The target is a bacterial 2-haloacid dehalogenase.

Target sequence: MKAIRGLFFDVGGTVFDWKNTARENIEKLAKQHGEAIDSEAFAVDWRNQMFKVHTQVRQGNLPWMNSDDMHLRALEKMKAEHPLLTHVDPVSLITSTWHRLKPFNGAPEAIDRLRTGYTVVVLTILSWESIVNSAKTAGVQWDGILSCEFLGYYKPSLQAYIKATGLLGLKPEESMMVAAHEGDLAAARQAGMHTAYVKVPEKDNMTEGFGEPEKVDFDIEAPDFETLCQKLQV

Starting binder sequence: FDKEALARAKIRQVEEELGLIGEISEEAFEEGVKLLLEELKDAKDAQEFVDKANPEVRARLKKFQRKKREEEQ

The two are predicted to dock like this:
């Protein structure tokens, strides 16, 4: 493996436990309005609808927009089937959820350790504001945050990965994508990056709108963040 | 950087975006790879290559997609 200088982290479902964050917030709001709903099903439907919007943006079938706008558009499509949305302001739901993501156990401490040996940045489809805010509330310290919203390309487009590495002054082969999602790592490898798979306590089972790769080879496979740090020698 | 690997990946990515997976013959795919590599032979890094490849591949495959839809009418 060539000398790796930069680690590029996926965050939604890799560092941040978006599904349980969303489930808990939706459950709380449902109880406040006297509604019994399947909060996990709501959260999953919301994210799936968001990824449909993401795919249309990548295809050129919808105008460029950030993930907060994609989540808003997803909620608008869900309104007829979810009575909770007659009581809850969708912008408030987005900010109280996606701007306050809780980290998986061990992730903030692992990021601190990794930063002793590498430049560690986010590469995400989530809005820059949401990850700045979530990092602050979660106590996760990044060297930088690269949101696709300002890169001009969304993952899994090859340009997203290649441009991200270039913004850090690195070649793709000096860079490693770290994720709990095989599709993200497959695209990163096609872009010329090294890849690390890290298993998380509860996988979100999202394909991120790109489908399941047939088979993905990883340079590193870690069952948790502690092992990831050990394999990256920090 | 590996120009051929990037060319192949970019063409397949645009095929997927346009709903053309499985619609392009292997011969046409390989010819597209050769043309892209010749057109972008002077690209100096991966960034320049994919930035120039993207609109070229999209234009070619949109033309193919349009012709295919017309023939199915």

Every structure and binding outcome here is a computed prediction, and none has been measured.

## Variant 1

Is Lys10Arg/Glu16Ala/Ala46Ser predicted to be affinity-enhancing, affinity-reducing or neutral?

Result: Affinity-reducing in the prediction, by a wide margin. In the starting design, the binder's Lys10 lies against target Leu158 and hydrogen-bonds to Gln159, its Glu16 grazes target Phe210, and its Ala46 rests on target Ile162. The variant cannot be placed reliably on the target. Arginine may fit the lysine's site poorly, or polar serine may suit Ile162 less well, but the effects cannot be separated. The starting design remains the parent, the design on which the next variant is built.

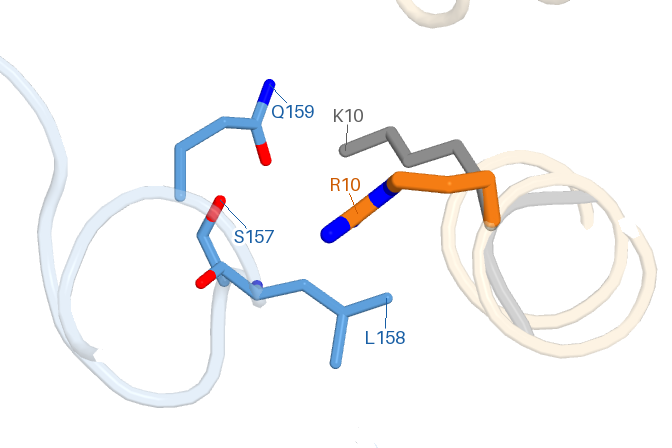
Lys10Arg overlaid on the parent's pose, with the old side chain gray, the new one orange, and target Ser157, Leu158 and Gln159 blue. Each close-up shows one of several predicted models, with close polar atoms joined by dashes; some don't hold up in repeat predictions, and the text doesn't count them.

## Variant 2

Can you tell whether Gln47Leu/Pro55Lys/Lys67Glu damages the interface?

Result: No, it is predicted to benefit binding. All three mutations sit in the binder's third helix. Gln47 lay against target Ile162 and Lys163, whereas Leu47 meets Gln159 and Lys163, plausibly along their hydrocarbon stems. Binder Asn54 loosens against Gln159. Positions 55 and 67 have no lasting target contact before or after, though removing a proline may steady the helix. The variant becomes the parent.

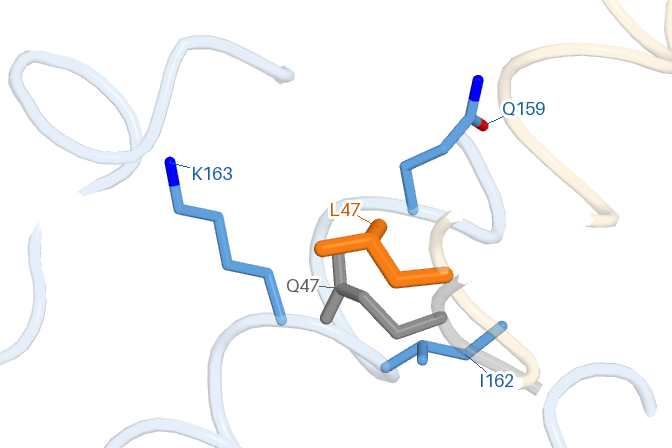
Gln47Leu beside target Gln159, Ile162 and Lys163.

## Variant 3

True or false: relative to the parent, Ala5His/Glu26Gln/Asn54Asp would favor binding?

Result: False; predicted binding is about the same. In the first helix, binder His5 hydrogen-bonds to the backbone of target Gln190, which alanine did not reach. Binder position 54 still only brushes target Gln159, and position 26 stays off the interface. The binder's Arg58 loses its hydrogen bond to the backbone of target Gln59, perhaps offsetting the gain. The parent is kept.

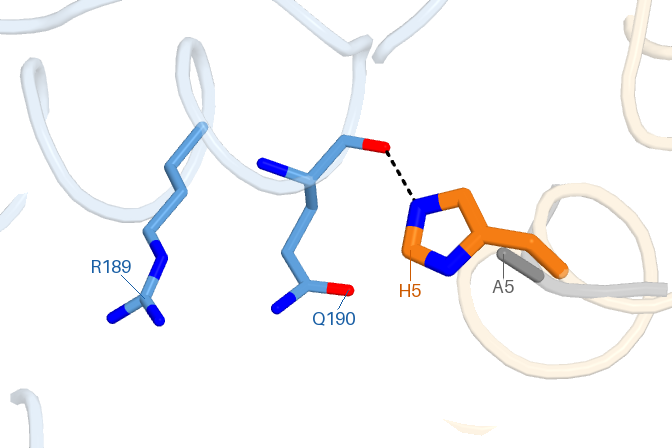
Ala5His beside target Arg189 and Gln190.

## Variant 4

Does Leu6Val/Glu17Tyr/Arg58Tyr bring about stronger binding than the parent's?

Result: No, predicted binding weakens sharply. In the parent's first helix, Glu17 forms a salt bridge with target Arg58 and, through its backbone, a hydrogen bond with target Gln59. The binder's own Arg58 bonds to the Gln59 backbone, and its Leu6 skims target Leu158, Ile162, Gln190 and Ala191. No dependable complex emerges for the variant. Losing the salt bridge to an uncharged tyrosine is one plausible cause. The parent stays.

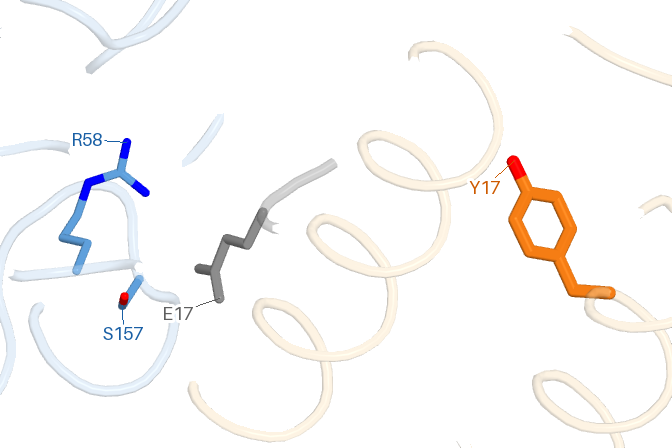
Glu17Tyr overlaid on the parent's pose, with target Arg58 and Ser157.

## Variant 5

How would Ala9Pro/Glu17Asp/Ala46Leu/Leu47Glu change the interaction with the target?

Result: It is predicted to weaken it greatly. The parent's Ala9 rests on target Gln190, its Ala46 on Ile162, and its Leu47 on Gln159 and Lys163. The variant's placement is uncertain, and each mutation is suspect: proline can disrupt the first helix, aspartate may fall short of target Arg58, leucine may crowd Ile162, and glutamate replaces a nonpolar surface with a charge. None is carried forward.

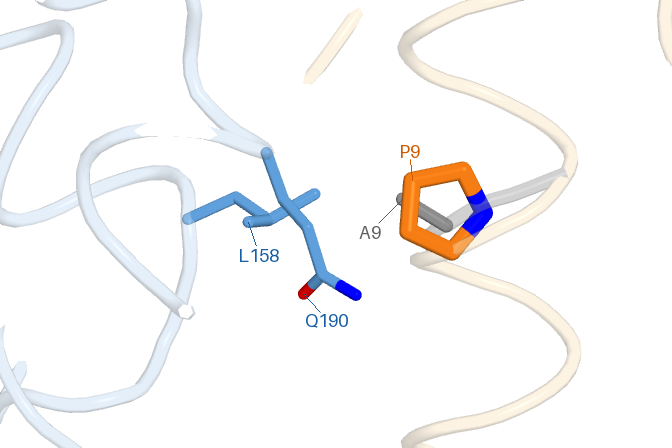
Ala9Pro overlaid on the parent's pose, with target Leu158 and Gln190.

## Variant 6

Would you classify Ala5His/Leu40Ala/Asn54Asp/Arg66Glu as affinity-enhancing, affinity-reducing or neutral?

Result: Affinity-enhancing, as computed. Binder His5 adds packing against target Gln190 and a hydrogen bond to its backbone, while Asp54 turns a glancing contact with target Gln159 into a hydrogen bond. Binder Glu17 settles against target Arg58, and binder Lys62 takes over from binder Arg58 in bonding to the backbone of target Gln59.

Positions 40 and 66 stay off the interface, yet Ala5His and Asn54Asp brought no gain alongside Glu26Gln, so that pair cannot take sole credit. All four mutations enter the new parent.

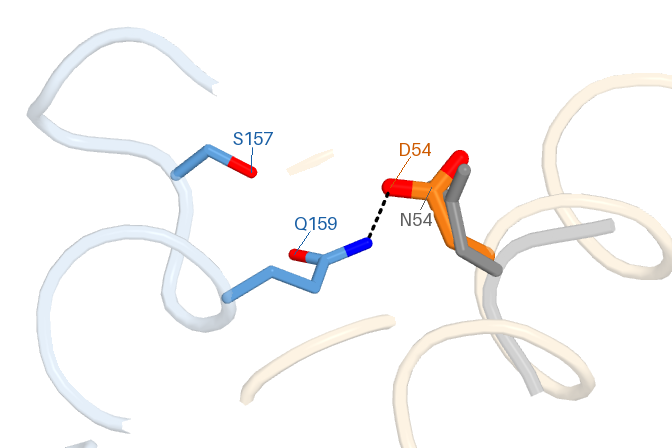
Asn54Asp beside target Ser157 and Gln159.

## Variant 7

Would you say Glu17Lys/Leu47Pro/Asp54Glu/Arg58Gln damages the interface?

Result: Yes, predicted binding suffers badly. With no trustworthy bound arrangement, the reasons are inferred. Binder Lys17 would face target Arg58 with a like charge, and Pro47 would lose leucine's packing and may distort the third helix. The longer Glu54 may miss the hydrogen bond to target Gln159, while binder Arg58 had only faint contacts to lose. The parent is unchanged.

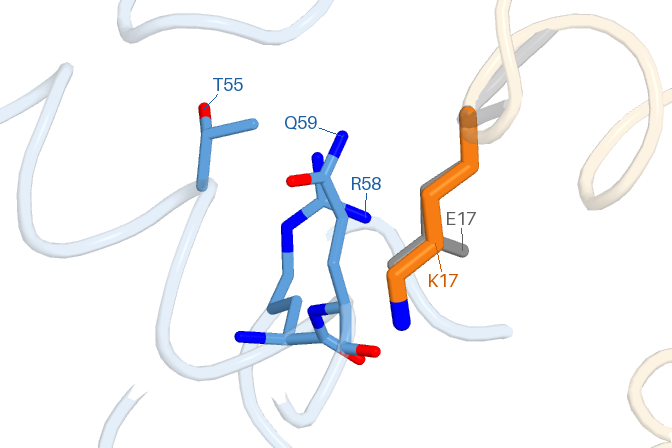
Glu17Lys overlaid on the parent's pose, with target Thr55, Arg58 and Gln59.

## Variant 8

True or false: Asp42Gly/Gln65Arg would bind more favorably than the parent?

Result: False; modelled binding is essentially unaffected. Neither binder position, 42 in a loop or 65 in the third helix, holds a target contact before or after. Binder Asp51 stops packing against target Tyr153, and binder Lys62 loses its bond to target Gln59, with no evident net cost. The parent is retained.

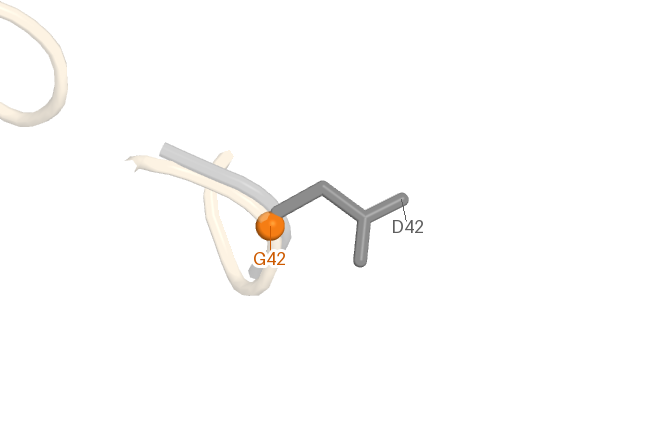
Asp42Gly, with no target residue near enough to draw.

## Variant 9

Does His5Arg/Lys10Glu/Leu47Gln/Ala53Leu give stronger binding than the parent?

Result: No, binding is predicted to be far weaker. The variant finds no convincing fit. It replaces the binder's His5 at target Gln190, its Lys10 at Leu158 and Gln159, and its Leu47 at Gln159 and Lys163; Ala53 had no regular target partner. Since the starting design docked with Gln47, the charge reversal at position 10 seems a likelier cause, though it is not tested alone. The parent stands.

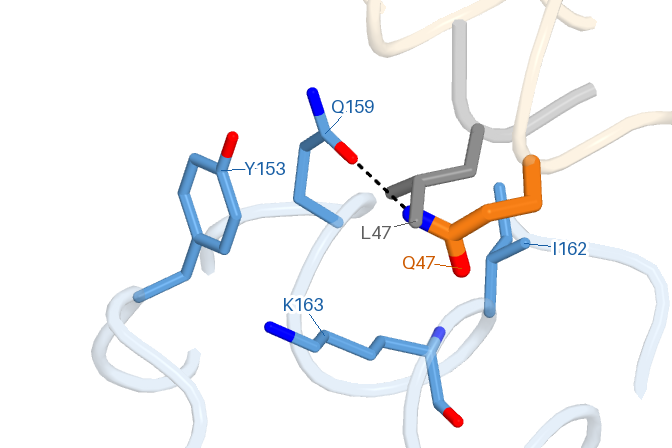
Leu47Gln with target Tyr153, Gln159, Ile162 and Lys163.

## Variant 10

What would His5Trp/Leu6Glu/Arg58Glu do to the interaction?

Result: It is expected to weaken it severely. The prediction offers no reliable docking. Binder Glu6 would put a charge near the nonpolar target residues Leu158 and Ile162, which leucine lightly touched. Bulky Trp5 may not reproduce histidine's bond to target Gln190, and binder position 58 reverses its charge at the fringe of the interface. These mutations are dropped.

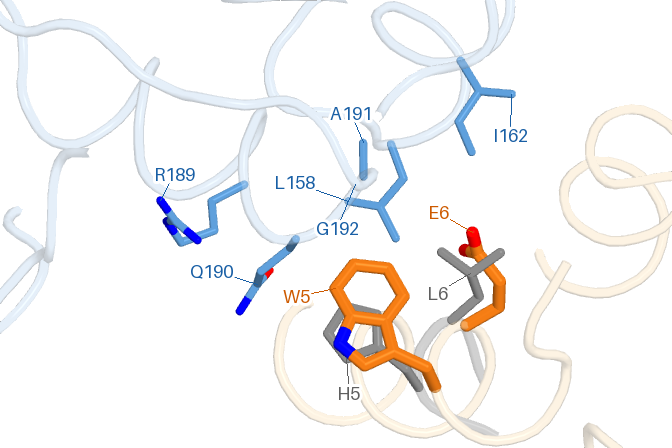
His5Trp/Leu6Glu overlaid on the parent's pose, with target residues including Leu158, Ile162, Gln190 and Ala191.

## Variant 11

Where does Ile21Thr/Val57Ala belong: affinity-enhancing, affinity-reducing or neutral?

Result: Predicted affinity-enhancing. Binder position 21 lies in a loop and 57 in the third helix, and neither engages the target consistently in either design. Both side chains become smaller and less hydrophobic, but the contacts do not explain the gain. This variant is the new parent.

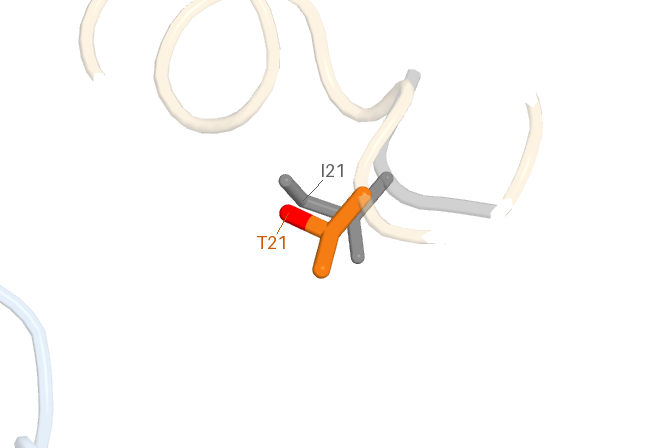
Ile21Thr, with no target residue within drawing range.

## Variant 12

Can you say whether Glu17Tyr/Val50Ile harms the interface?

Result: Yes, binding is predicted to suffer. Binder Tyr17 gives up the salt bridge to target Arg58 and the hydrogen bond to Gln59, merely brushing those residues, Pro156 and Ser157. In the third helix, Ile50 keeps valine's contacts with target Gln159 and Ile162 and adds Leu158. Binder Leu6 also packs against Ile162, but binder Asp54 loses its bond to Gln159. The extra packing apparently cannot repay the polar losses, and the parent is kept.

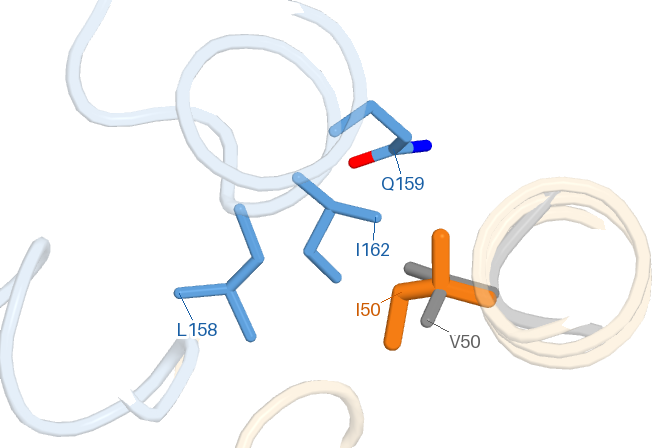
Val50Ile beside target Leu158, Gln159 and Ile162.

## Variant 13

True or false: compared with the parent, Leu36Ala/Glu56Arg would favor binding?

Result: True, according to the prediction. Binder positions 36, in the second helix, and 56, in the third, have no persistent target contact with either side chain. An effect on the binder's fold or overall charge is possible, but the contacts give no explanation. Both mutations pass into the parent.

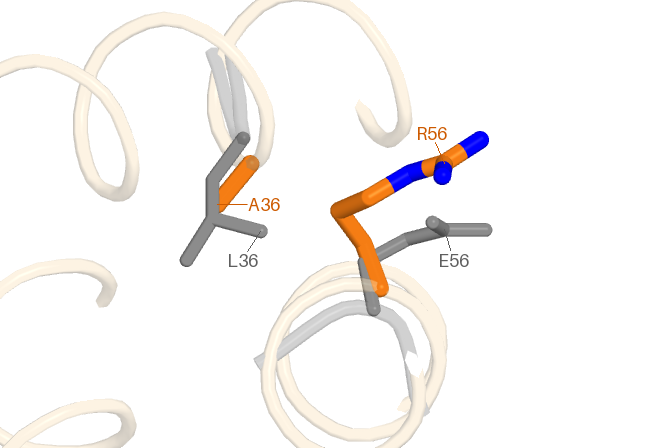
Leu36Ala/Glu56Arg, with no target residue close enough to show.

## Variant 14

Does Leu6Arg/Ala46Gly produce stronger binding than the parent's?

Result: No, computed binding falls steeply. The parent's Leu6 and Ala46 both lightly touch target Ile162, with Leu6 also near Leu158, Gln190 and Ala191. The variant has no well-defined position on the target. A long, charged arginine may be unwelcome on this largely nonpolar patch, and glycine may loosen the third helix. Neither is kept.

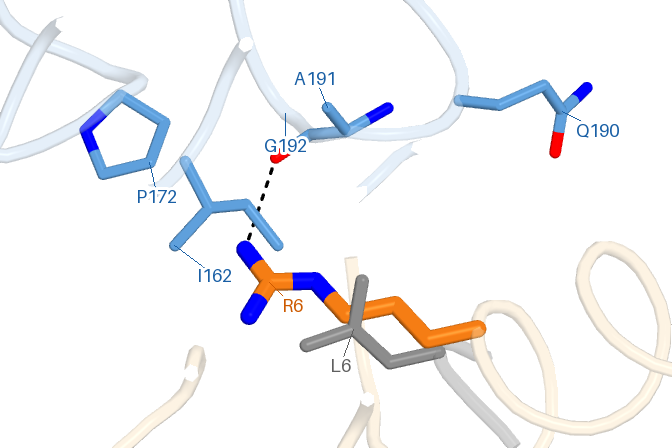
Leu6Arg with target Ile162, Pro172, Gln190, Ala191 and Gly192.

## Variant 15

How would Glu16Met/Glu17Phe alter the interaction?

Result: It would weaken it greatly, as modelled. Binder Met16 grazes target Phe210 and Gly211 just as glutamate did. Phe17 lies against target Arg58 and Pro156 and keeps its backbone bond to Gln59, but cannot form the salt bridge. Binder Lys10 also loses its bond to target Ser157 and its packing against Gln159, and binder Asp54 loses its bond to Gln159. An aromatic ring again seems a poor substitute for the charge. The parent stays.

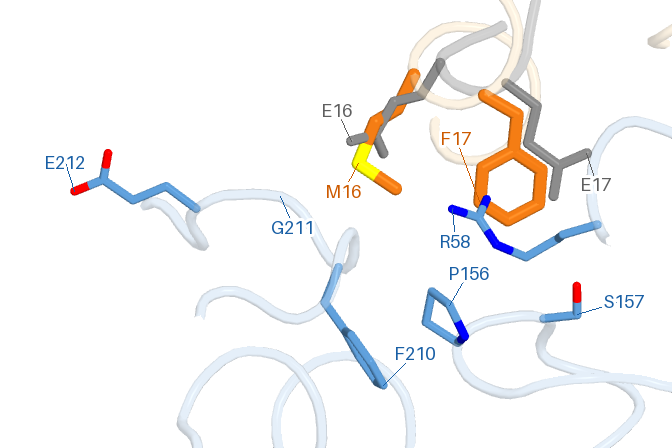
Glu16Met/Glu17Phe with target residues including Arg58, Pro156, Phe210 and Gly211.

## What the target wants

The best design is variant 13, predicted to bind far better than the start. It carries Ala5His/Ile21Thr/Leu36Ala/Leu40Ala/Gln47Leu/Asn54Asp/Pro55Lys/Glu56Arg/Val57Ala/Arg66Glu/Lys67Glu, and its interface is modelled with confidence.

Final sequence: FDKEHLARAKIRQVEEELGLTGEISEEAFEEGVKLALEEAKDAKDALEFVDKADKRARARLKKFQEEKREEEQ

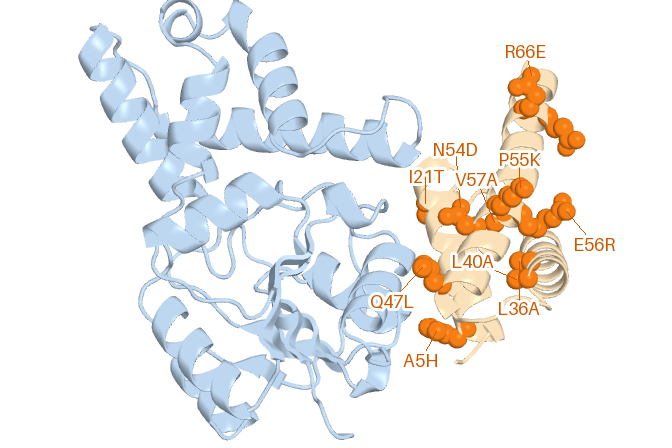
The final complex, with the target pale blue, the binder pale orange, and side chains that differ from the start as orange spheres.

The predictions favor an interface carried by the binder's first and third helices. On the first, histidine at 5 bonds to the backbone of target Gln190, and a small alanine at 9 rests against that residue. Lysine at 10 lies along target Leu158 and bonds to Ser157 and Gln159. Glutamine at 13, never varied, bonds to the backbone of target Pro156 and Leu158, and glutamate at 17 pairs with target Arg58.

On the third helix, the favored side chains gather around target Gln159: nonpolar Leu47 and Val50 pack against it, while Asp51 and Asp54 hydrogen-bond to it. Leu47 and Asp51 also engage target Tyr153, and Leu47 reaches target Lys163. Positions away from the interface matter too, for reasons the contacts leave open.

Because mutations always came in groups, the warnings are inferences. The predictions most consistently disfavor replacing binder Glu17, whether with an aromatic ring, a lysine or the shorter aspartate. They also argue against replacing Lys10 or Ala46, putting a charge at position 6, and introducing proline into either contacting helix.